The target was UPF0310 protein EB835_08620, from Actinomycetes.

Target sequence: MSAWLAVVAADHVRRGRDLGIVQINHGKRAPLARMEPGDVVIYYAPTESRGDKAPLRAFVAFAIVSEGEIWQADEGDFKPYRRQADYASTRDVPLSGVKDDLNLTAQPNWGYQLRRGIVALDAHDLEVLRTAMGA

Starting binder sequence: SPLTVVEFVQKYEKDLSPAELARAIGAHVRRLGGRRGRAAFARFEERIKALGRPPTLEELRAIAAELDRL

Co-folded model of the target and the binder:
Amino acid sequence: MSAWLAVVAADHVRRGRDLGIVQINHGKRAPLARMEPGDVVIYYAPTESRGDKAPLRAFVAFAIVSEGEIWQADEGDFKPYRRQADYASTRDVPLSGVKDDLNLTAQPNWGYQLRRGIVALDAHDLEVLRTAMGA
Amino acid sequence: SPLTVVEFVQKYEKDLSPAELARAIGAHVRRLGGRRGRAAFARFEERIKALGRPPTLEELRAIAAELDRL
């Protein structure tokens, strides 16, 4: 079991939760191919909507990758790759509430690493976030 | 309060193919939880399997109404 942090605006995360999917990096297949059933995906939302100037900076969802294969959805001109996932009932956690407890945010240039849209989490950071989010 | 299954279908039917919508209905009813959620999910799987082919949107609307009556 591996744990992942995905960087996605909150409105897109809520849509993914409603649909029971993981979709990241604008629908690319490669990051989903690194995942296995039982892996955890924690969503970090820098903003409420993409392009917003006002920050949110909160952890907003906790998903467990389900059994099943990656598929390509068809939304007209957009054909994203998806995995099925089960979302835990959680509360939003501001980054400021856990920042000092995370190994991720203790690293230099951690913000630059988040630009990749997905980052591996170690076991410590997973447990800090799981507990704080009530997952 | 959580959306009914009919309301959920209405929210997403313009965005999703029938196959995608069927997956989403499954996820929605699983999240309802409890005895009602388990009953709705079991009925949904039964109805999809009984079709033996991908569902149409009209069939998904009818199934959603059925699930809301459980």
């Amino acid at each position: 079991m591996s744990a992942w942090l995905a960087v996605v605006a909150a409105d897109h995360v809520r849509r993914g939760r409603d649909l029971g999917i993981v979709q990241i990096n604008h629908g690319k297949r490669a990051p989903l191919a690194r995942m296995e059933p039982g892996d955890v995906v924690i969503y970090y939302a820098p903003t409420e909507s993409r392009g917003d100037k006002a920050p949110l900076r909160a952890f907003v969802a906790f998903a467990i990758v389900s059994e099943g294969e990656i598929w390509q959805a068809d939304e007209g001109d957009f054909k994203p790759y998806r995995r099925q996932a089960d979302y835990a009932s959680t509360r939003d956690v501001p980054l400021s509430g856990v920042k000092d407890d995370l190994n991720l945010t203790a690293q230099p240039n951690w913000g630059y690493q988040l630009r990749r849209g997905i980052v591996a989490l170690d076991a410590h950071d997973l447990e800090v976030l799981r507990t704080a989010m009530g997952a | 309060s959580p959306l009914t299954v009919v309301e959920f279908v209405q929210k997403y039917e313009k965005d999703l193919s029938p196959a995608e919508l069927a997956r989403a209905i499954g996820a929605h009813v699983r999240r309802l939880g409890g005895r009602r959620g388990r009953a709705a999910f079991a009925r949904f799987e039964e109805r999809i399997k009984a079709l033996g082919r991908p569902p149409t949107l009209e069939e998904l609307r009818a199934i959603a109404a059925e699930l809301d009556r459980l």

Every structure and every verdict on binding came from prediction, not measurement.

## Mutant 1: R30→T

Binder R30, in helix 2, formed a salt bridge with target D86. Its replacement by threonine underperformed the starting design in silico. T30 made no lasting contact, probably because a short, neutral side chain could neither reach nor attract the carboxylate.

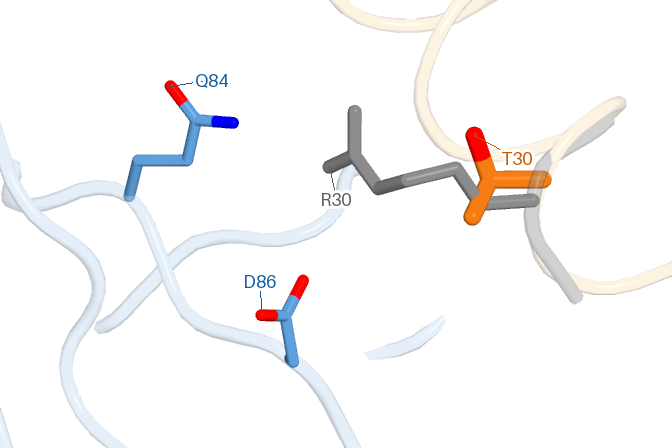
R30→T beside target Q84 and D86, with the old side chain gray, the new one orange and target residues blue. These views use one predicted model apiece and draw its polar contacts as dashes; the text goes by what most predictions agree on, which may be fewer bonds.

## Mutant 2: Y12→K

In helix 1, binder Y12 hydrogen-bonded to target D18 and rested against D18 and L19. The calculation strongly disfavored lysine here, and no reliable binding arrangement emerged. A positive charge near the aspartate apparently could not replace tyrosine's broad ring and hydroxyl.

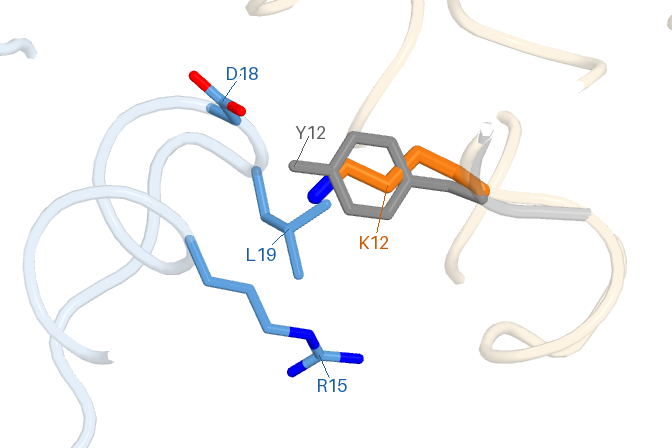
Y12→K overlaid on the earlier pose, with target R15, D18 and L19.

## Mutant 3: F41→V

Binder F41, in helix 3, had no persistent contact with the target. The valine mutant outperformed the start in silico and became the working design. V41 also stayed off the interface, so contacts did not explain the gain; altered packing within the binder was one possibility.

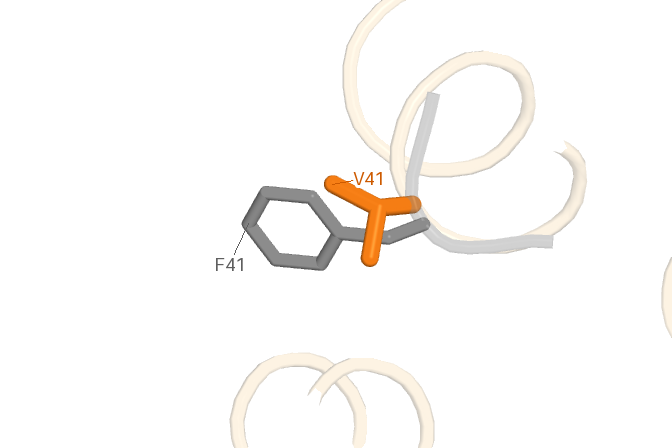
F41→V, with no target residue near enough to draw.

## Mutant 4: L32→H

Binder loop residue L32 likewise lacked a stable target contact. Histidine was favored by the calculation and joined V41 in the working design. H32 did not engage the target, but its neighbor R31 gained a hydrogen bond to the backbone of target Y87, suggesting an indirect benefit through local geometry.

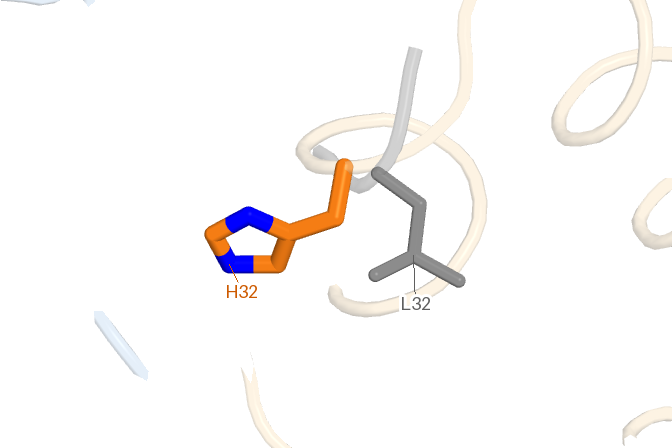
L32→H, with no target residue close enough to show.

## Mutant 5: R31→Y

Besides bonding to the target Y87 backbone, binder R31 in helix 2 lay against target R17, despite their like charges. Tyrosine was expected to hurt badly. The mutant could not be placed with confidence, which suggested that arginine's reach and hydrogen-bond donors mattered more than any repulsion it brought.

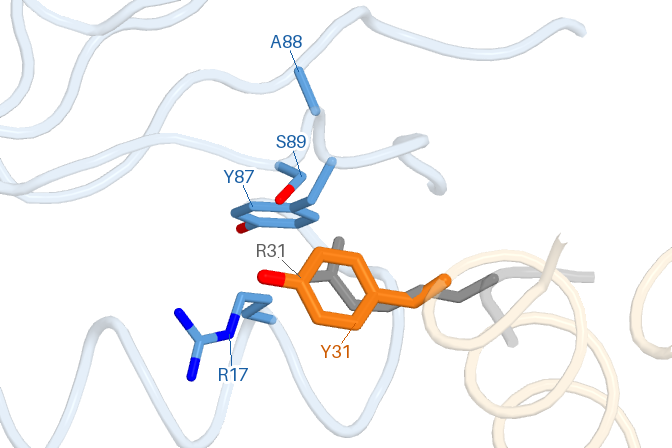
R31→Y near target R17, Y87, A88 and S89.

## Mutant 6: E20→N

Binder E20, in helix 2, hydrogen-bonded to target W71, touched W71 and A73, and formed a salt bridge with target R82. With asparagine, the binder greatly underperformed the working design in silico. Its position became uncertain, plausibly because this site needed a carboxylate, a stronger hydrogen-bond acceptor than an amide.

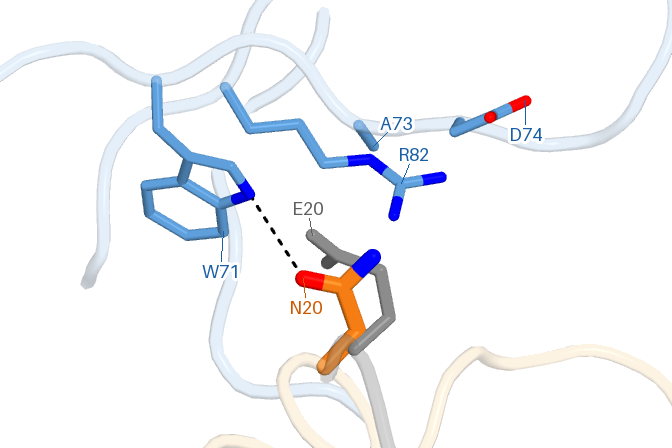
E20→N with target W71, A73, D74 and R82.

## Mutant 7: F8→Y

Binder F8, in helix 1, leaned on target D18. The calculation disfavored adding a hydroxyl to its ring. Y8 bonded to the target D18 backbone, but binder L16 and A24 lost contact with target L19, and binder R31 lost its bond to target Y87. The new hydrogen bond seemed to come at the cost of the wider fit.

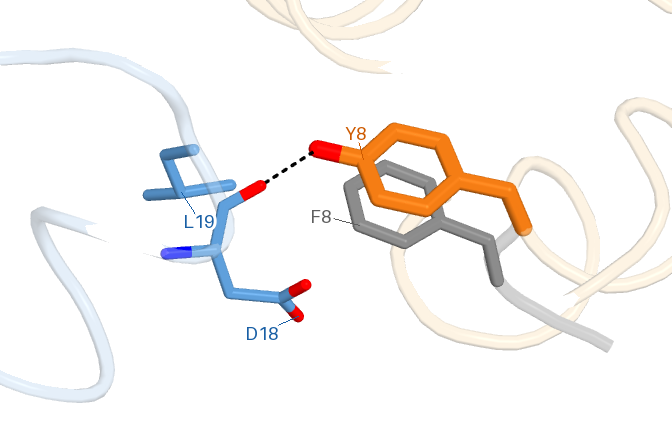
F8→Y beside target D18 and L19.

## Mutant 8: R31→W

Tryptophan replaced binder R31, the partner of target R17 and the Y87 backbone. This substitution was heavily disfavored by the calculation. W31 settled against target D86, Y87 and A88, but that packing apparently failed to make up for the arginine's contacts.

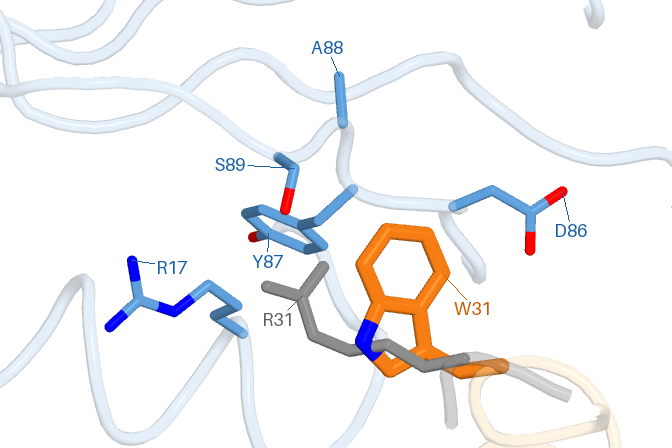
R31→W among target R17, D86, Y87, A88 and S89.

## Mutant 9: R31→L

The same binder arginine, contacting target R17 and Y87, was changed to leucine. In silico, the mutant underperformed by a wide margin. L31 touched both residues without the hydrogen bond, and binder E20 stopped packing against target W71. As with the aromatic replacements, nonpolar contact seemed a poor exchange for a long, charged donor.

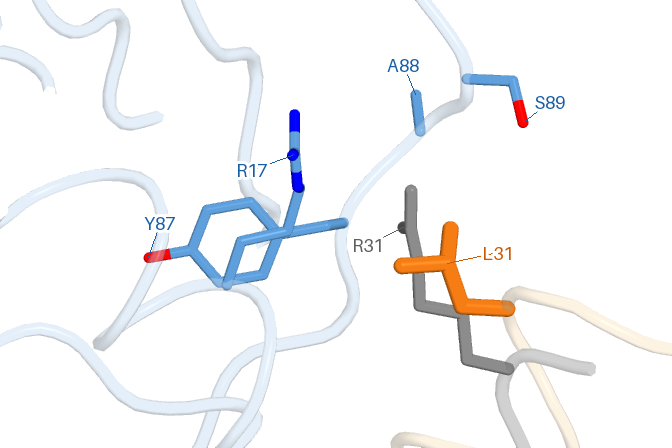
R31→L near target R17, Y87, A88 and S89.

## Mutant 10: L16→F/E20→Y/R23→W/R30→G

Binder loop residue L16 touched target L19. In helix 2, E20 engaged target W71, A73 and R82, R23 lay on target W71, and R30 now only grazed target Q84 and D86. Together, the substitutions were expected to hurt severely. No dependable complex was predicted. Loss of the carboxylate, aromatic crowding or a helix loosened by glycine could each have contributed.

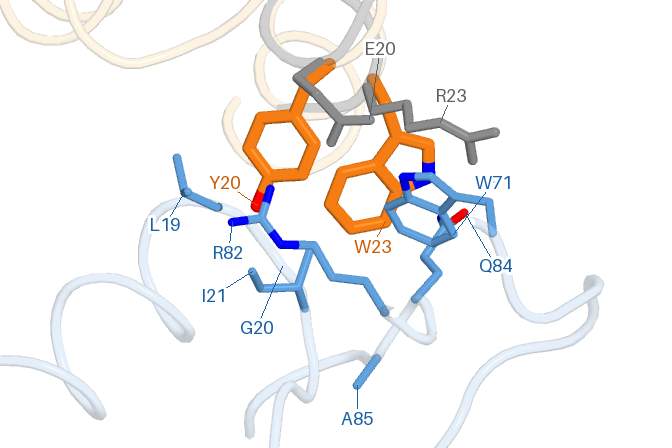
E20→Y/R23→W overlaid on the earlier pose, with target residues including L19, W71 and R82.

## Mutant 11: Y12→M/L16→F/R23→M/R30→K

Binder Y12 contacted target D18 and L19, while binder L16 met target L19, R23 met target W71, and R30 brushed target Q84 and D86. The calculation strongly disfavored the combination and left its placement unresolved. Losing Y12 was a plausible cause, given mutant 2, but the effects could not be separated.

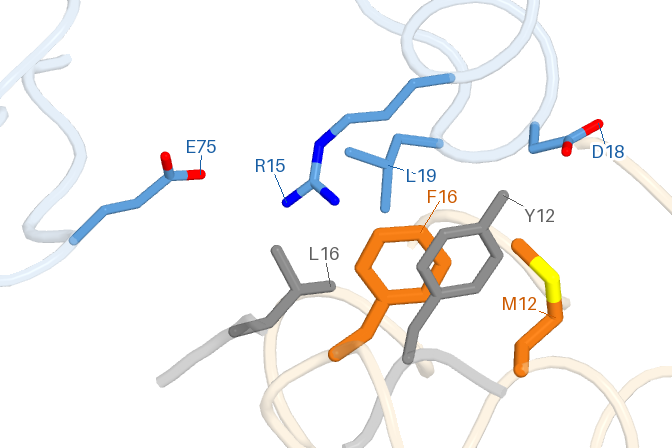
Y12→M/L16→F with target R15, D18, L19 and E75.

## Mutant 12: L16→S/A24→E/R30→P/R31→M

Binder L16 and helix 2 residue A24 both touched target L19; binder R30 skimmed target Q84 and D86, and R31 met target R17 and Y87. This mutant underperformed sharply in silico, with no convincing bound structure. Possible reasons included polar groups facing a leucine, proline within a helix and the removal of R31.

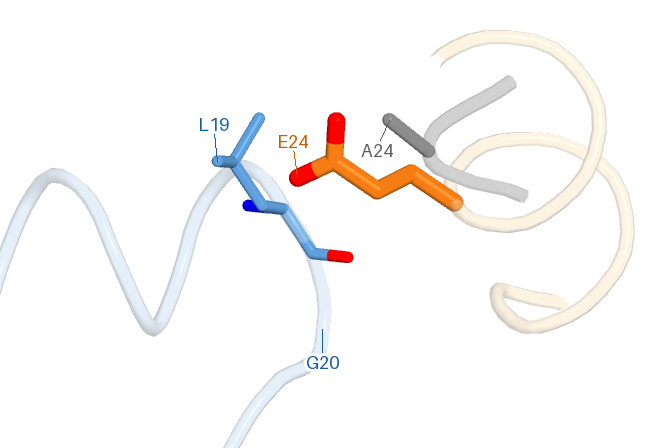
A24→E overlaid on the earlier pose, beside target L19 and G20.

## Mutant 13: L3→P/E20→D/I25→V/R35→E

Of these binder residues, only E20 consistently reached the target, at W71, A73 and R82; L3 lay in a loop, I25 in helix 2 and R35 in helix 3. The mutant outperformed the working design in silico, and all four substitutions were carried forward.

D20 kept the hydrogen bond to target W71 and the contact with A73. It gave up the W71 packing and R82 salt bridge but bonded to the target D74 backbone. Binder D15 regained a salt bridge to target R15 seen in the starting design, binder L16 met target E75, and binder R31 lost its bond to target Y87. The shorter acid may have reseated the binder, although P3, V25 and E35, still off the interface, could have shared the credit.

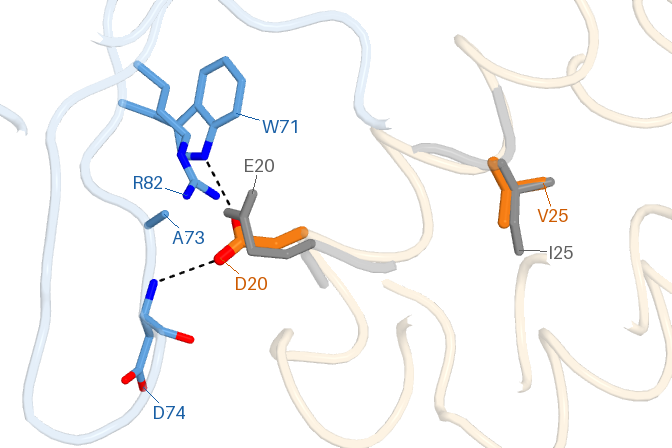
E20→D/I25→V with target W71, A73, D74 and R82.

## Mutant 14: D15→R

Binder D15, in helix 1, formed a salt bridge with target R15. Reversing its charge was expected to hurt greatly. The prediction gave no trustworthy complex, probably because an attractive pair had become a repulsive one.

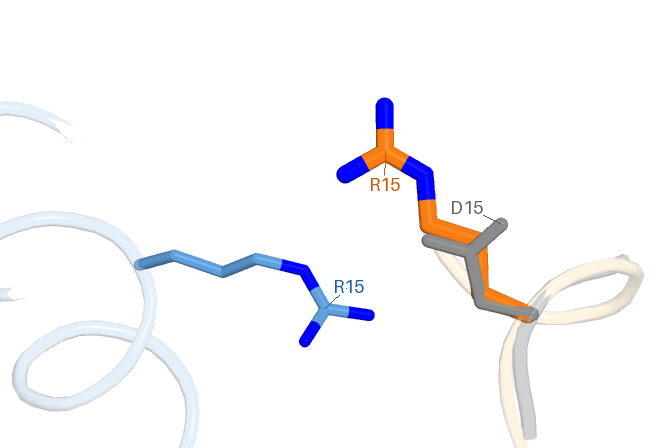
Binder D15→R overlaid on the earlier pose, beside target R15.

## Mutant 15: D20→Y

Binder D20 bonded to target W71 and the D74 backbone and touched target A73. Tyrosine was strongly disfavored by the calculation, which found no clear binding mode. The ring may have been too bulky, but the earlier result with asparagine pointed to the missing carboxylate as a common cause.

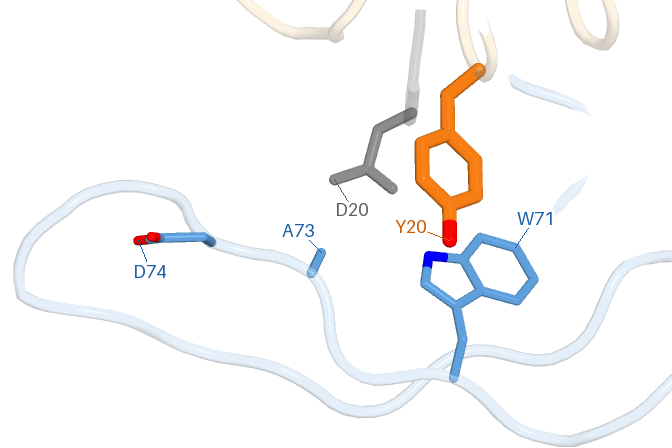
D20→Y near target W71, A73 and D74.

## Mutant 16: D15→E

Binder D15, paired with target R15, was lengthened by one methylene group. The mutant performed about equally in silico, and the working design kept aspartate. E15 preserved the salt bridge, suggesting that charge mattered more here than length.

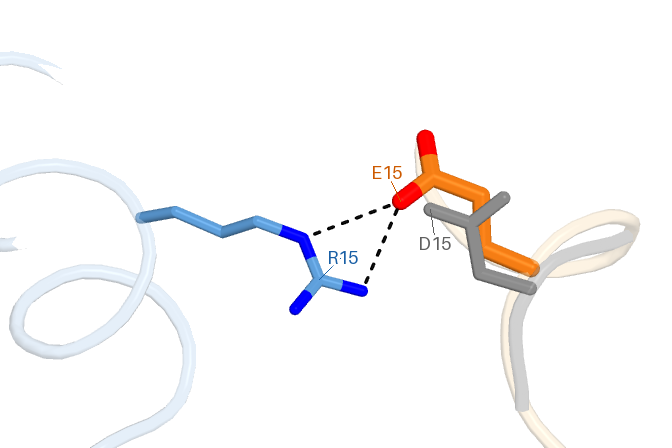
Binder D15→E beside target R15.

## Mutant 17: Y12→N/D15→N/R23→V/R31→N

Binder Y12 contacted target D18 and L19, while binder D15, R23 and R31 met target R15, W71 and R17, respectively. Replacing all four was expected to hurt considerably. No credible docking remained, presumably because small, neutral side chains removed several anchors at once.

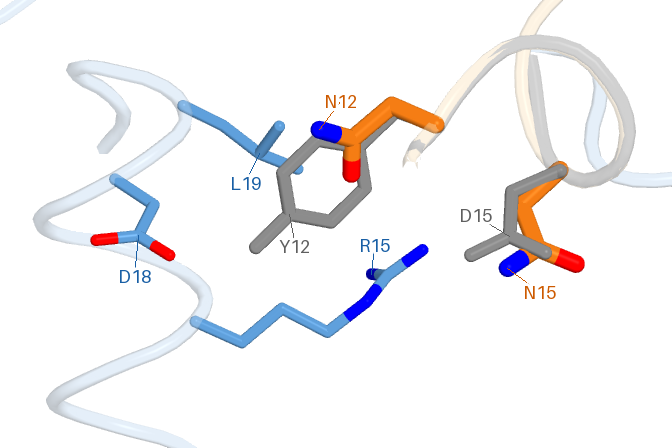
Y12→N/D15→N overlaid on the earlier pose, with target R15, D18 and L19.

## Mutant 18: D15→N/D20→E/A24→M/A27→L

Binder D15 paired with target R15, and D20 engaged target W71, A73 and D74. Along binder helix 2, A24 touched target L19 and A27 scarcely reached target L19 and G20. The calculation heavily disfavored this set.

E20 recovered the salt bridge to target R82, M24 contacted target L19, I21 and W71, and L27 reached target Q84. However, N15 only grazed target R15 and E75, binder F8 left target D18, and binder R31 traded target R17 for a bond to the D18 backbone. The added packing may not have offset the lost charge at binder position 15 and the shifted fit.

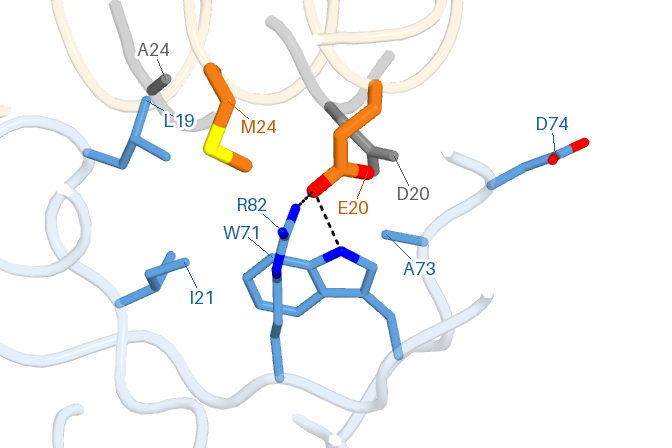
D20→E/A24→M with target L19, I21, W71, A73, D74 and R82.

## The resulting design

Mutant 13 was the best design overall, carrying L3→P/E20→D/I25→V/L32→H/R35→E/F41→V. It far outperformed the start in silico, and its interface was predicted with confidence.

Final binder sequence: SPPTVVEFVQKYEKDLSPADLARAVGAHVRRHGGERGRAAVARFEERIKALGRPPTLEELRAIAAELDRL

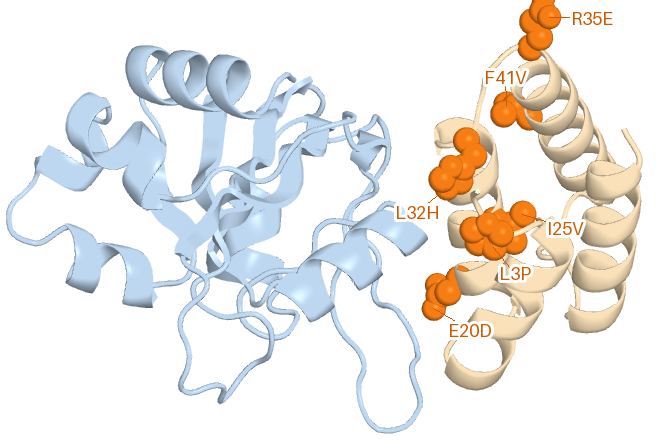
The final complex, with the target pale blue, the binder pale orange and side chains that differ from the start as orange spheres.

The predictions favored a binder with tyrosine at position 12 against target D18 and L19, either acid at 15 opposite target R15, a carboxylate at 20 bonding to target W71, and arginine at 31 beside target R17. Supporting contacts came from binder F8 and K11 at target D18, the latter a salt bridge, and from binder L16, R23 and A24 at target E75, W71 and L19, respectively. Away from the interface, binder V41 and H32 were each favored.

The calculations argued against reversing the charge at binder position 15, removing it at 20, and placing lysine at 12, tyrosine at 8, threonine at 30, or aromatic residues or leucine at 31. Every mutant that replaced several interface residues at once was strongly disfavored, even when it made new contacts.